# Fitting a nanobody to a bacterial site-specific integrase

This site on a bacterial site-specific integrase poses a mixed chemical problem. Its mostly helical surface places oily side chains beside charged ones, so a binder must cover the former while leaving the latter with water or a polar partner. The binder here is a 124-residue nanobody. All structures and binding outcomes below are computed predictions, not measurements.

Target sequence: MKLDLCGKDYSKYVDIAKFSDKNPDKYDRKPYTKEQIDILWDLREDKYYQIILILIYTGLRIDELLSLEKENVHLNERYLDIVKSKTKSGIRKVPISDYIYPFIKNWYDSSECKFLLHTEEQKPFKYRNYYDSYFLPLMERLGFDQTPHCCRHTFISLLAEAKVSPTYTKIIAGHKGAMTMTEKVYTHIDMQYLIDAVNSVYYPKNIKNEKAIKM

Starting nanobody: EVQLVESGGGLVQPGGSLRLSCAASGFTFTEKTFIGWVRRAPGKGEELVARLYIRYSYTSYADSVKGRFTISADISKNTAYLQMNSLRVEDTAVYYCAKFDITPGGRREDYYYWGQGTLVTVSS

Backbone model:
Amino acid sequence: MKLDLCGKDYSKYVDIAKFSDKNPDKYDRKPYTKEQIDILWDLREDKYYQIILILIYTGLRIDELLSLEKENVHLNERYLDIVKSKTKSGIRKVPISDYIYPFIKNWYDSSECKFLLHTEEQKPFKYRNYYDSYFLPLMERLGFDQTPHCCRHTFISLLAEAKVSPTYTKIIAGHKGAMTMTEKVYTHIDMQYLIDAVNSVYYPKNIKNEKAIKM
Amino acid sequence: EVQLVESGGGLVQPGGSLRLSCAASGFTFTEKTFIGWVRRAPGKGEELVARLYIRYSYTSYADSVKGRFTISADISKNTAYLQMNSLRVEDTAVYYCAKFDITPGGRREDYYYWGQGTLVTVSS
Repeated sequence: MKLDLCGKDYSKYVDIAKFSDKNPDKYDRKPYTKEQIDILWDLREDKYYQIILILIYTGLRIDELLSLEKENVHLNERYLDIVKSKTKSGIRKVPISDYIYPFIKNWYDSSECKFLLHTEEQKPFKYRNYYDSYFLPLMERLGFDQTPHCCRHTFISLLAEAKVSPTYTKIIAGHKGAMTMTEKVYTHIDMQYLIDAVNSVYYPKNIKNEKAIKM
Repeated sequence: EVQLVESGGGLVQPGGSLRLSCAASGFTFTEKTFIGWVRRAPGKGEELVARLYIRYSYTSYADSVKGRFTISADISKNTAYLQMNSLRVEDTAVYYCAKFDITPGGRREDYYYWGQGTLVTVSS
């Protein structure tokens, strides 16, 4: 038993029974809505909400992001080099949009280990601990029911809404066929075209206004 | 010192309505404020009843109250509200207004600021 402080000493998370949602079509399944995206952007000063925004705007699988090493983050060239994936098509270069670049740079500059993302002890996140200690509690506090995989589905939906070609989408997201075309076609795709594509998706208007100038 | 003062509770028959108010002091509501209502019923733990992110009027409700309760806020009065319609006996509880501190320096631990609550009794 502990001393109460002025009747408002609640230093604990309130245990809330808010999962009455039946879970039928969920399959990692519903993208974030524009309102939810806008709320996440409002919270962008928090480095853990920055991770969620990185997932949304890179389309990375959570295991790809959590294992990403600093040597594979190319801040000047504006891409992430995904060199470990469950599939060959998952090995790819992912553009960094102008709008999430500051989040990647923030994590990069704070990392003292070989990984982009790190615990307070400068160790890589294990998925279970990241999910249980950060992602799920953040979603619960917002009243959101998305999973980390929903971030990738959100990205694909954002690209489709921006009319980014299926070919570019497959290259960025690491789908089969796009790697084959990239590897076999004599013409190359300039990273700047992929950066332009991810810059063209939905962002809140206030964020676009703030980023009208060069970084 | 953040203060949240709840009012508007009372005794009401099933099917009735009440409107709870939460006047805040020690901080000012902004468009980026998350405010909500939590209740503690006899023999049950705490339940998050309703939550509002003011800027987009983004709301979430416990399934037990969806369609019957409506959360709102008035920034100019620094006050949040819970309109409770079609009240049931199981809505009997002490209702607390809560401000959600969801950006505590990147740590998982969050702190809620709670008022003293207002009692709602639904009895036939």

Residues are numbered sequentially along each chain, without an antibody numbering scheme. Each mutant is made from, and compared with, the working design, meaning the best so far.

## 1. P104S

Q: Would P104S in CDR3 hurt the binder's grip on the target?

A: No, it is predicted to improve it greatly. Proline only grazes target D46. In a shifted pose, serine hydrogen-bonds to D46 through both backbone and side chain, and rests against target Y48. Binder I102 also reaches target L142. Serine offers a hydroxyl and a backbone NH, both absent from proline, which probably suits this acidic neighbour. The change is kept.

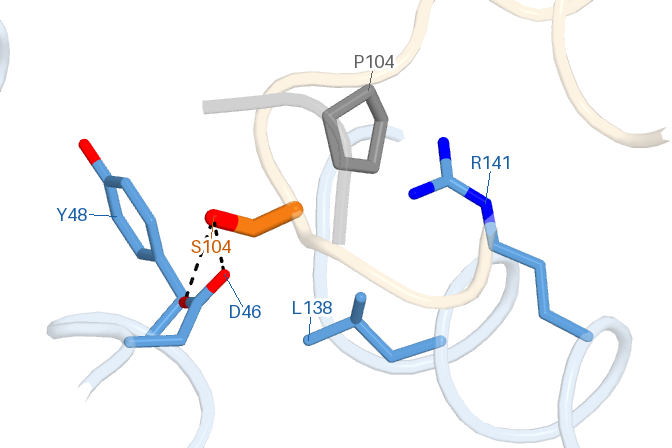
P104S near target D46 and Y48, with the old binder laid onto the new pose, the old side chain gray, the new one orange and target residues blue. Each close-up shows one of several predicted models, with close polar atoms joined by dashes; only those that persist from model to model count as bonds in the text.

## 2. Y58K/I102W

Q: Does Y58K/I102W, spanning CDR2 and CDR3, damage the interface?

A: Yes, predicted binding suffers badly. In the working design, Y58 lies against target Q36, I39 and F144, while I102 meets target L43, R141 and L142. The mutant cannot be placed reliably, so its contacts are unknown. Lysine's charge or tryptophan's bulk may fit these largely oily spots poorly, but the effects cannot be separated. Neither change is kept.

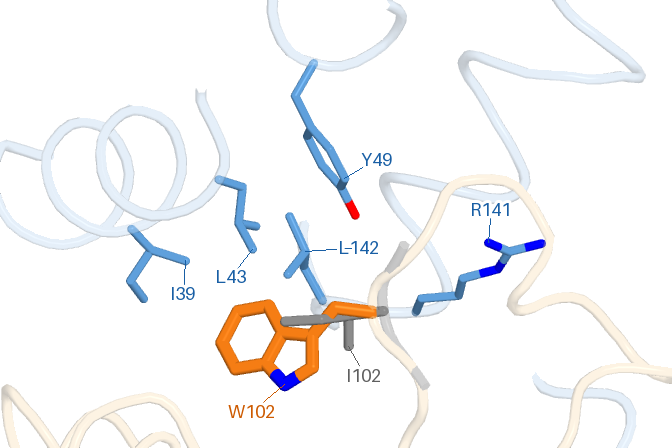
I102W near target L43, Y49 and L142, with the mutant laid onto the earlier pose.

## 3. K32Y

Q: Is binding gained or reduced with K32Y in CDR1?

A: Neither; predicted binding is about the same. Lysine and tyrosine both lean on target D42, so the ring finds no new partner. Binder G106 loses a backbone hydrogen bond to target R141 at little apparent cost. K32 stays.

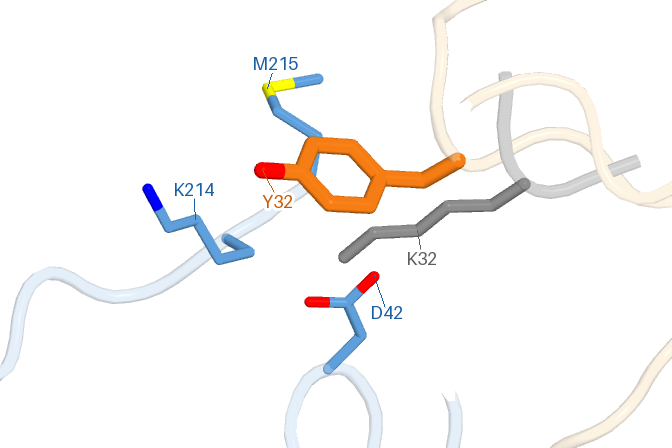
K32Y with target D42, K214 and M215.

## 4. Y58H

Q: Is Y58H in CDR2 worth pursuing for binding?

A: No, it is predicted to bind worse. Histidine still touches target I39 and F144, but hydrogen-bonds to target E35 in place of Q36. Its smaller, more polar ring may cover the oily patch less well. Y58 stays.

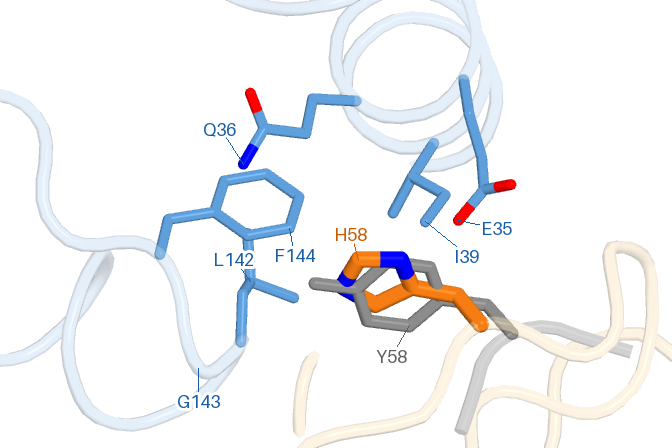
Y58H among target E35, Q36, I39 and F144.

## 5. G106A

Q: Would G106A in CDR3 loosen the binder's grip?

A: No, binding is expected to hold steady. Alanine retains glycine's backbone hydrogen bond to target R141, so there seems to be room for a methyl group. The pose shifts and binder K32 gains a hydrogen bond to the backbone of target D42, without clear benefit. The change is not adopted.

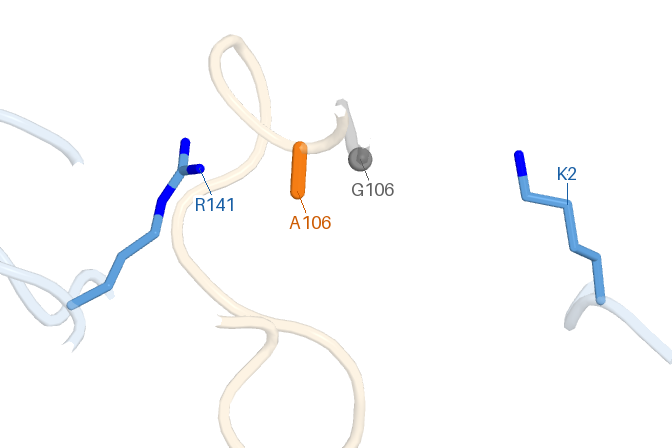
G106A with target K2 and R141.

## 6. G106Y

Q: Does G106Y damage the interface?

A: Yes, modelled binding suffers. The pose moves, the backbone hydrogen bond to target R141 disappears, and tyrosine only brushes that residue. A large ring probably disturbs the loop's placement where a methyl group is tolerated. The working design stands.

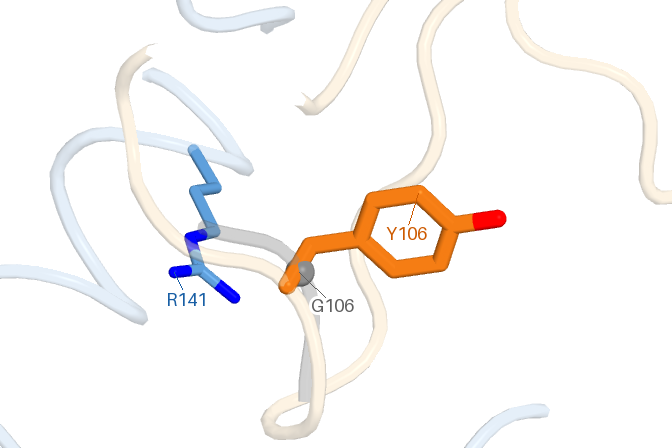
G106Y beside target R141, with the old binder laid onto the new pose.

## 7. I102L

Q: Is binding gained or reduced with I102L in CDR3?

A: Gained, according to the prediction. Like isoleucine, leucine sits against target L43, R141 and L142 and makes a backbone hydrogen bond to target Y49. The pose adjusts, adding backbone hydrogen bonds from binder D101 to target R141 and from binder S104 to target Y49. Binder F34 also meets R141, although binder G106 loses its bond there and Y58 leaves target Q36. Moving the side chain's branch away from the backbone may let the loop settle better. The change joins P104S in the working design.

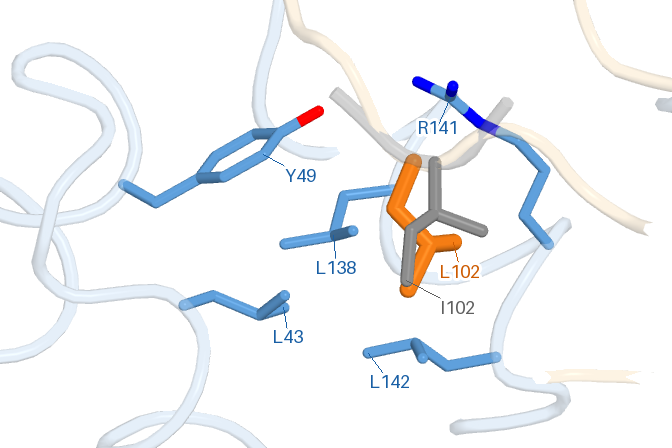
I102L among target L43, Y49, L138, R141 and L142.

## 8. T103S

Q: Is T103S in CDR3 worth pursuing?

A: Not for binding, which is predicted to be essentially unchanged. Both residues hydrogen-bond to target R141 through the backbone, suggesting that threonine's methyl group contributes little. T103 stays.

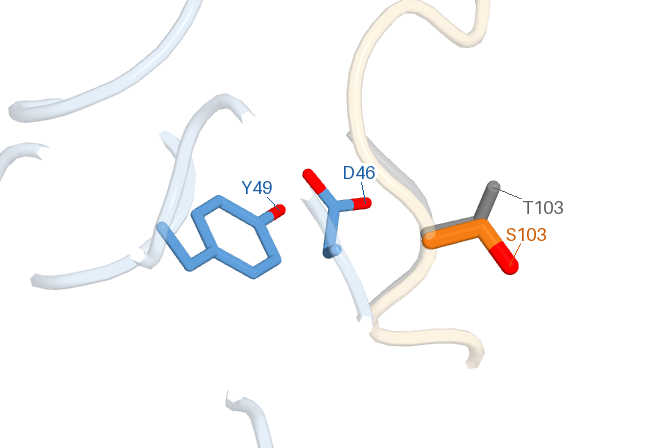
T103S with target D46 and Y49.

## 9. Y58R

Q: Would Y58R hurt the binder's grip?

A: Yes, it is predicted to weaken binding sharply. Arginine keeps contact with target F144 and forms a salt bridge with target E35, but gives up target I39. As the pose shifts, binder R51 loses its hydrogen bond to the backbone of target E140. Together with Y58H, this suggests that new polar contacts cannot replace tyrosine's broad ring here. The change is dropped.

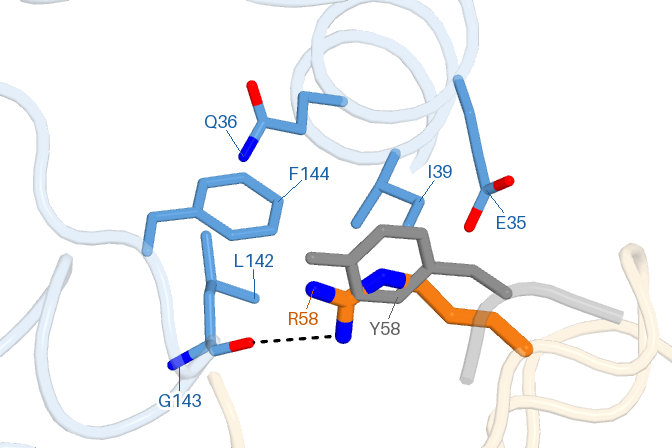
Y58R among target E35, I39, L142 and F144.

## 10. K32Y with L102 in place

Q: Does K32Y damage the interface of the present working design?

A: Yes, binding is expected to suffer. Tyrosine again touches target D42, and it removes a positive charge close to target R44. However, the pose shifts, separating binder S104 from target Y49 and binder F34 from target R141. Those contacts arrive with I102L, which may explain why the same change is neutral in mutant 3. K32 stays.

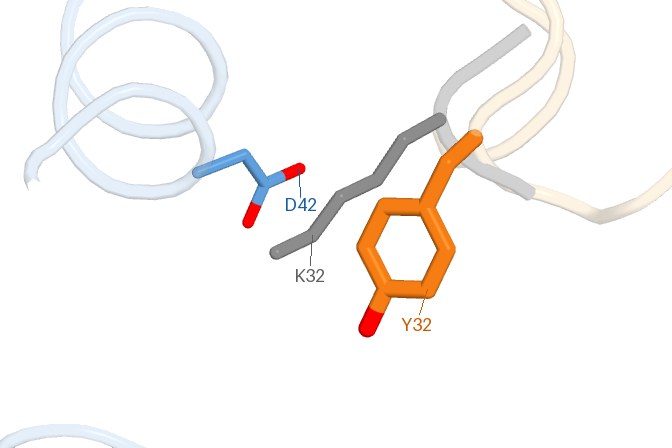
K32Y beside target D42.

## 11. Y56R

Q: Is binding gained or reduced with Y56R in CDR2?

A: Neither; computed binding hardly moves. Tyrosine lies on target D38, I39 and D42 and hydrogen-bonds to D42. Arginine still covers D38 and I39 and forms salt bridges with both aspartates. Binder K32 loses touch with target D42, and binder F34 with target R141. These losses, and the cost of stripping water from charges, may cancel the gain. Y56 stays.

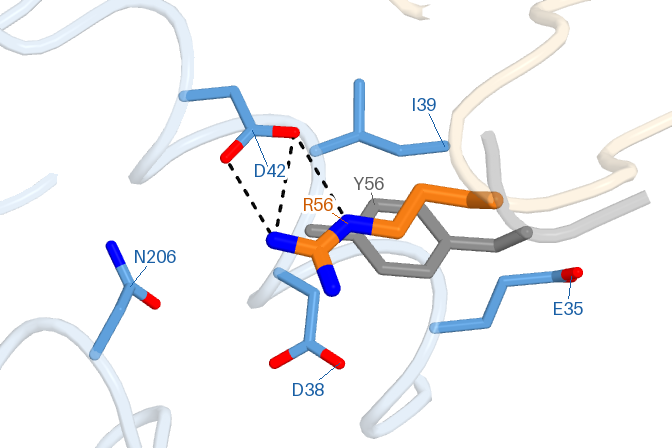
Y56R near target D38, I39 and D42.

## 12. R55H/Y112V

Q: Is R55H/Y112V, spanning CDR2 and CDR3, worth pursuing?

A: No, it is predicted to bind worse. At binder position 55, the mostly neutral histidine replaces a salt bridge to target D42 with a hydrogen bond. At 112, the short valine loses tyrosine's contacts with target V14 and I16. Either loss, or the accompanying shift in pose, could be responsible. Both changes are dropped.

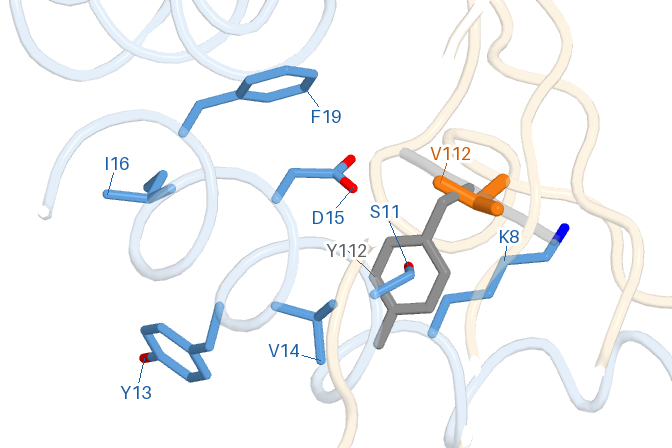
Y112V near target V14, I16 and F19.

## 13. R51L/Y112I

Q: Would R51L/Y112I, again in CDR2 and CDR3, hurt the binder's grip?

A: Yes, it is expected to weaken binding. Leucine still touches target L142 but cannot supply arginine's hydrogen bonds to the backbone of target E140 and R141. In the altered pose, isoleucine leaves target V14 and I16 and only skims target L5. Both this mutant and the previous one remove Y112, so neither isolates the value of an arginine. The working design stands.

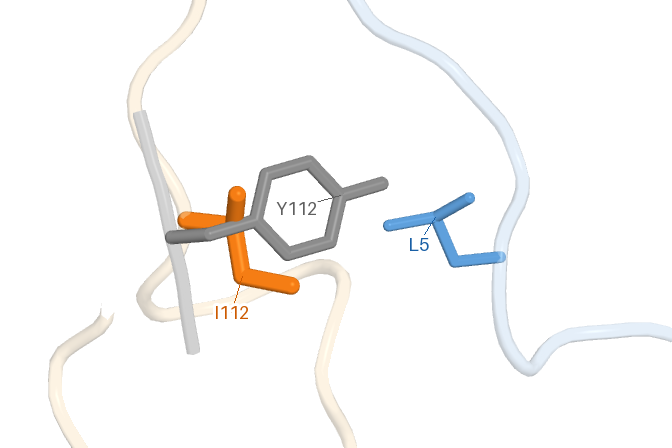
Y112I near target L5, with the old binder laid onto the new pose.

## 14. F100I/G106A

Q: Does F100I/G106A in CDR3 damage the interface?

A: No, it is predicted to benefit binding. Isoleucine settles against target R141, which phenylalanine scarcely reaches. Alanine brushes the same residue, where glycine has no stable contact. The pose shifts, and binder Y58 gains a hydrogen bond to the backbone of target L142. Isoleucine may fit the arginine's hydrocarbon stem better. G106A alone is neutral in an earlier design, but that does not isolate F100I here. Both changes are kept.

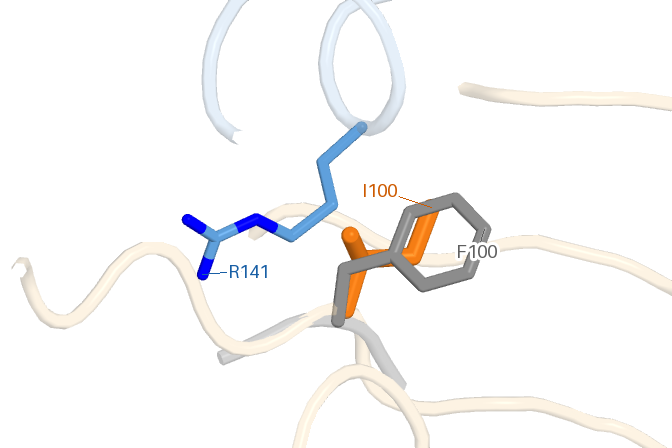
F100I beside target R141.

## 15. D101L

Q: Is binding gained or reduced with D101L in CDR3?

A: Neither; predicted binding stays level. The backbone hydrogen bond to target R141 survives the swap from an acidic to an oily side chain, suggesting that the main chain does the work. D101 stays.

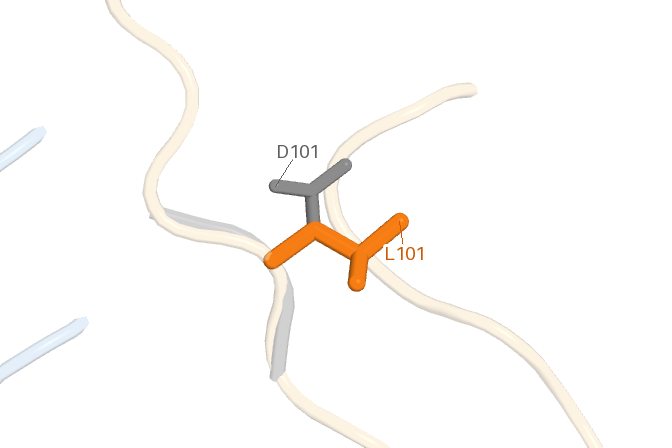
D101L, with no target residue close enough to be drawn.

## What this target wants from a binder

The best design carries F100I/I102L/P104S/G106A. It is predicted to bind far better than the starting nanobody, with a confidently modelled interface.

Final sequence: EVQLVESGGGLVQPGGSLRLSCAASGFTFTEKTFIGWVRRAPGKGEELVARLYIRYSYTSYADSVKGRFTISADISKNTAYLQMNSLRVEDTAVYYCAKIDLTSGARREDYYYWGQGTLVTVSS

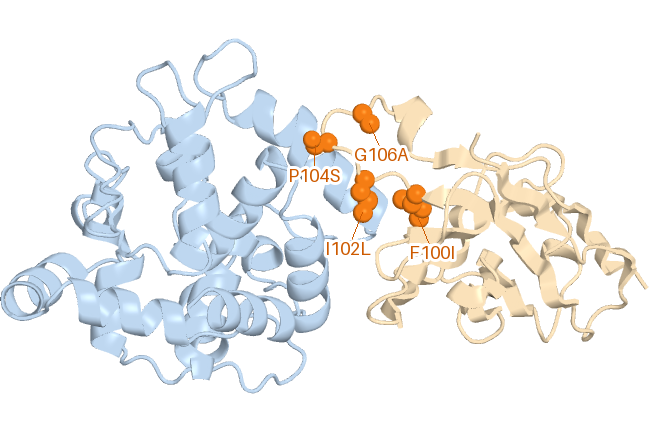
The final complex, with the target pale blue, the binder pale orange and side chains that differ from the start as orange spheres.

In CDR3, the predictions favor serine at 104 to hydrogen-bond with target D46, and leucine at 102 against target L43, L138 and L142. They also favor isoleucine at 100 paired with a small alanine at 106. Binder positions 101 and 103 hold target R141 through their backbones and tolerate the replacements tried.

In CDR2, they favor tyrosine at 58 over target I39 and F144. Binder Y53, R55 and Y56 supply polar partners for target D42, with arginine serving about equally at 56, while binder R51 bonds to the target backbone. Keeping binder K32, R51, R55 and Y112 is the cautious choice, although the last three are tested only in paired changes.

The predictions argue against histidine or arginine at 58, a bulky ring at 106 and proline at 104. Extra salt bridges bring no predicted gain in these mutants, whereas the improvements come with new packing and backbone hydrogen bonds.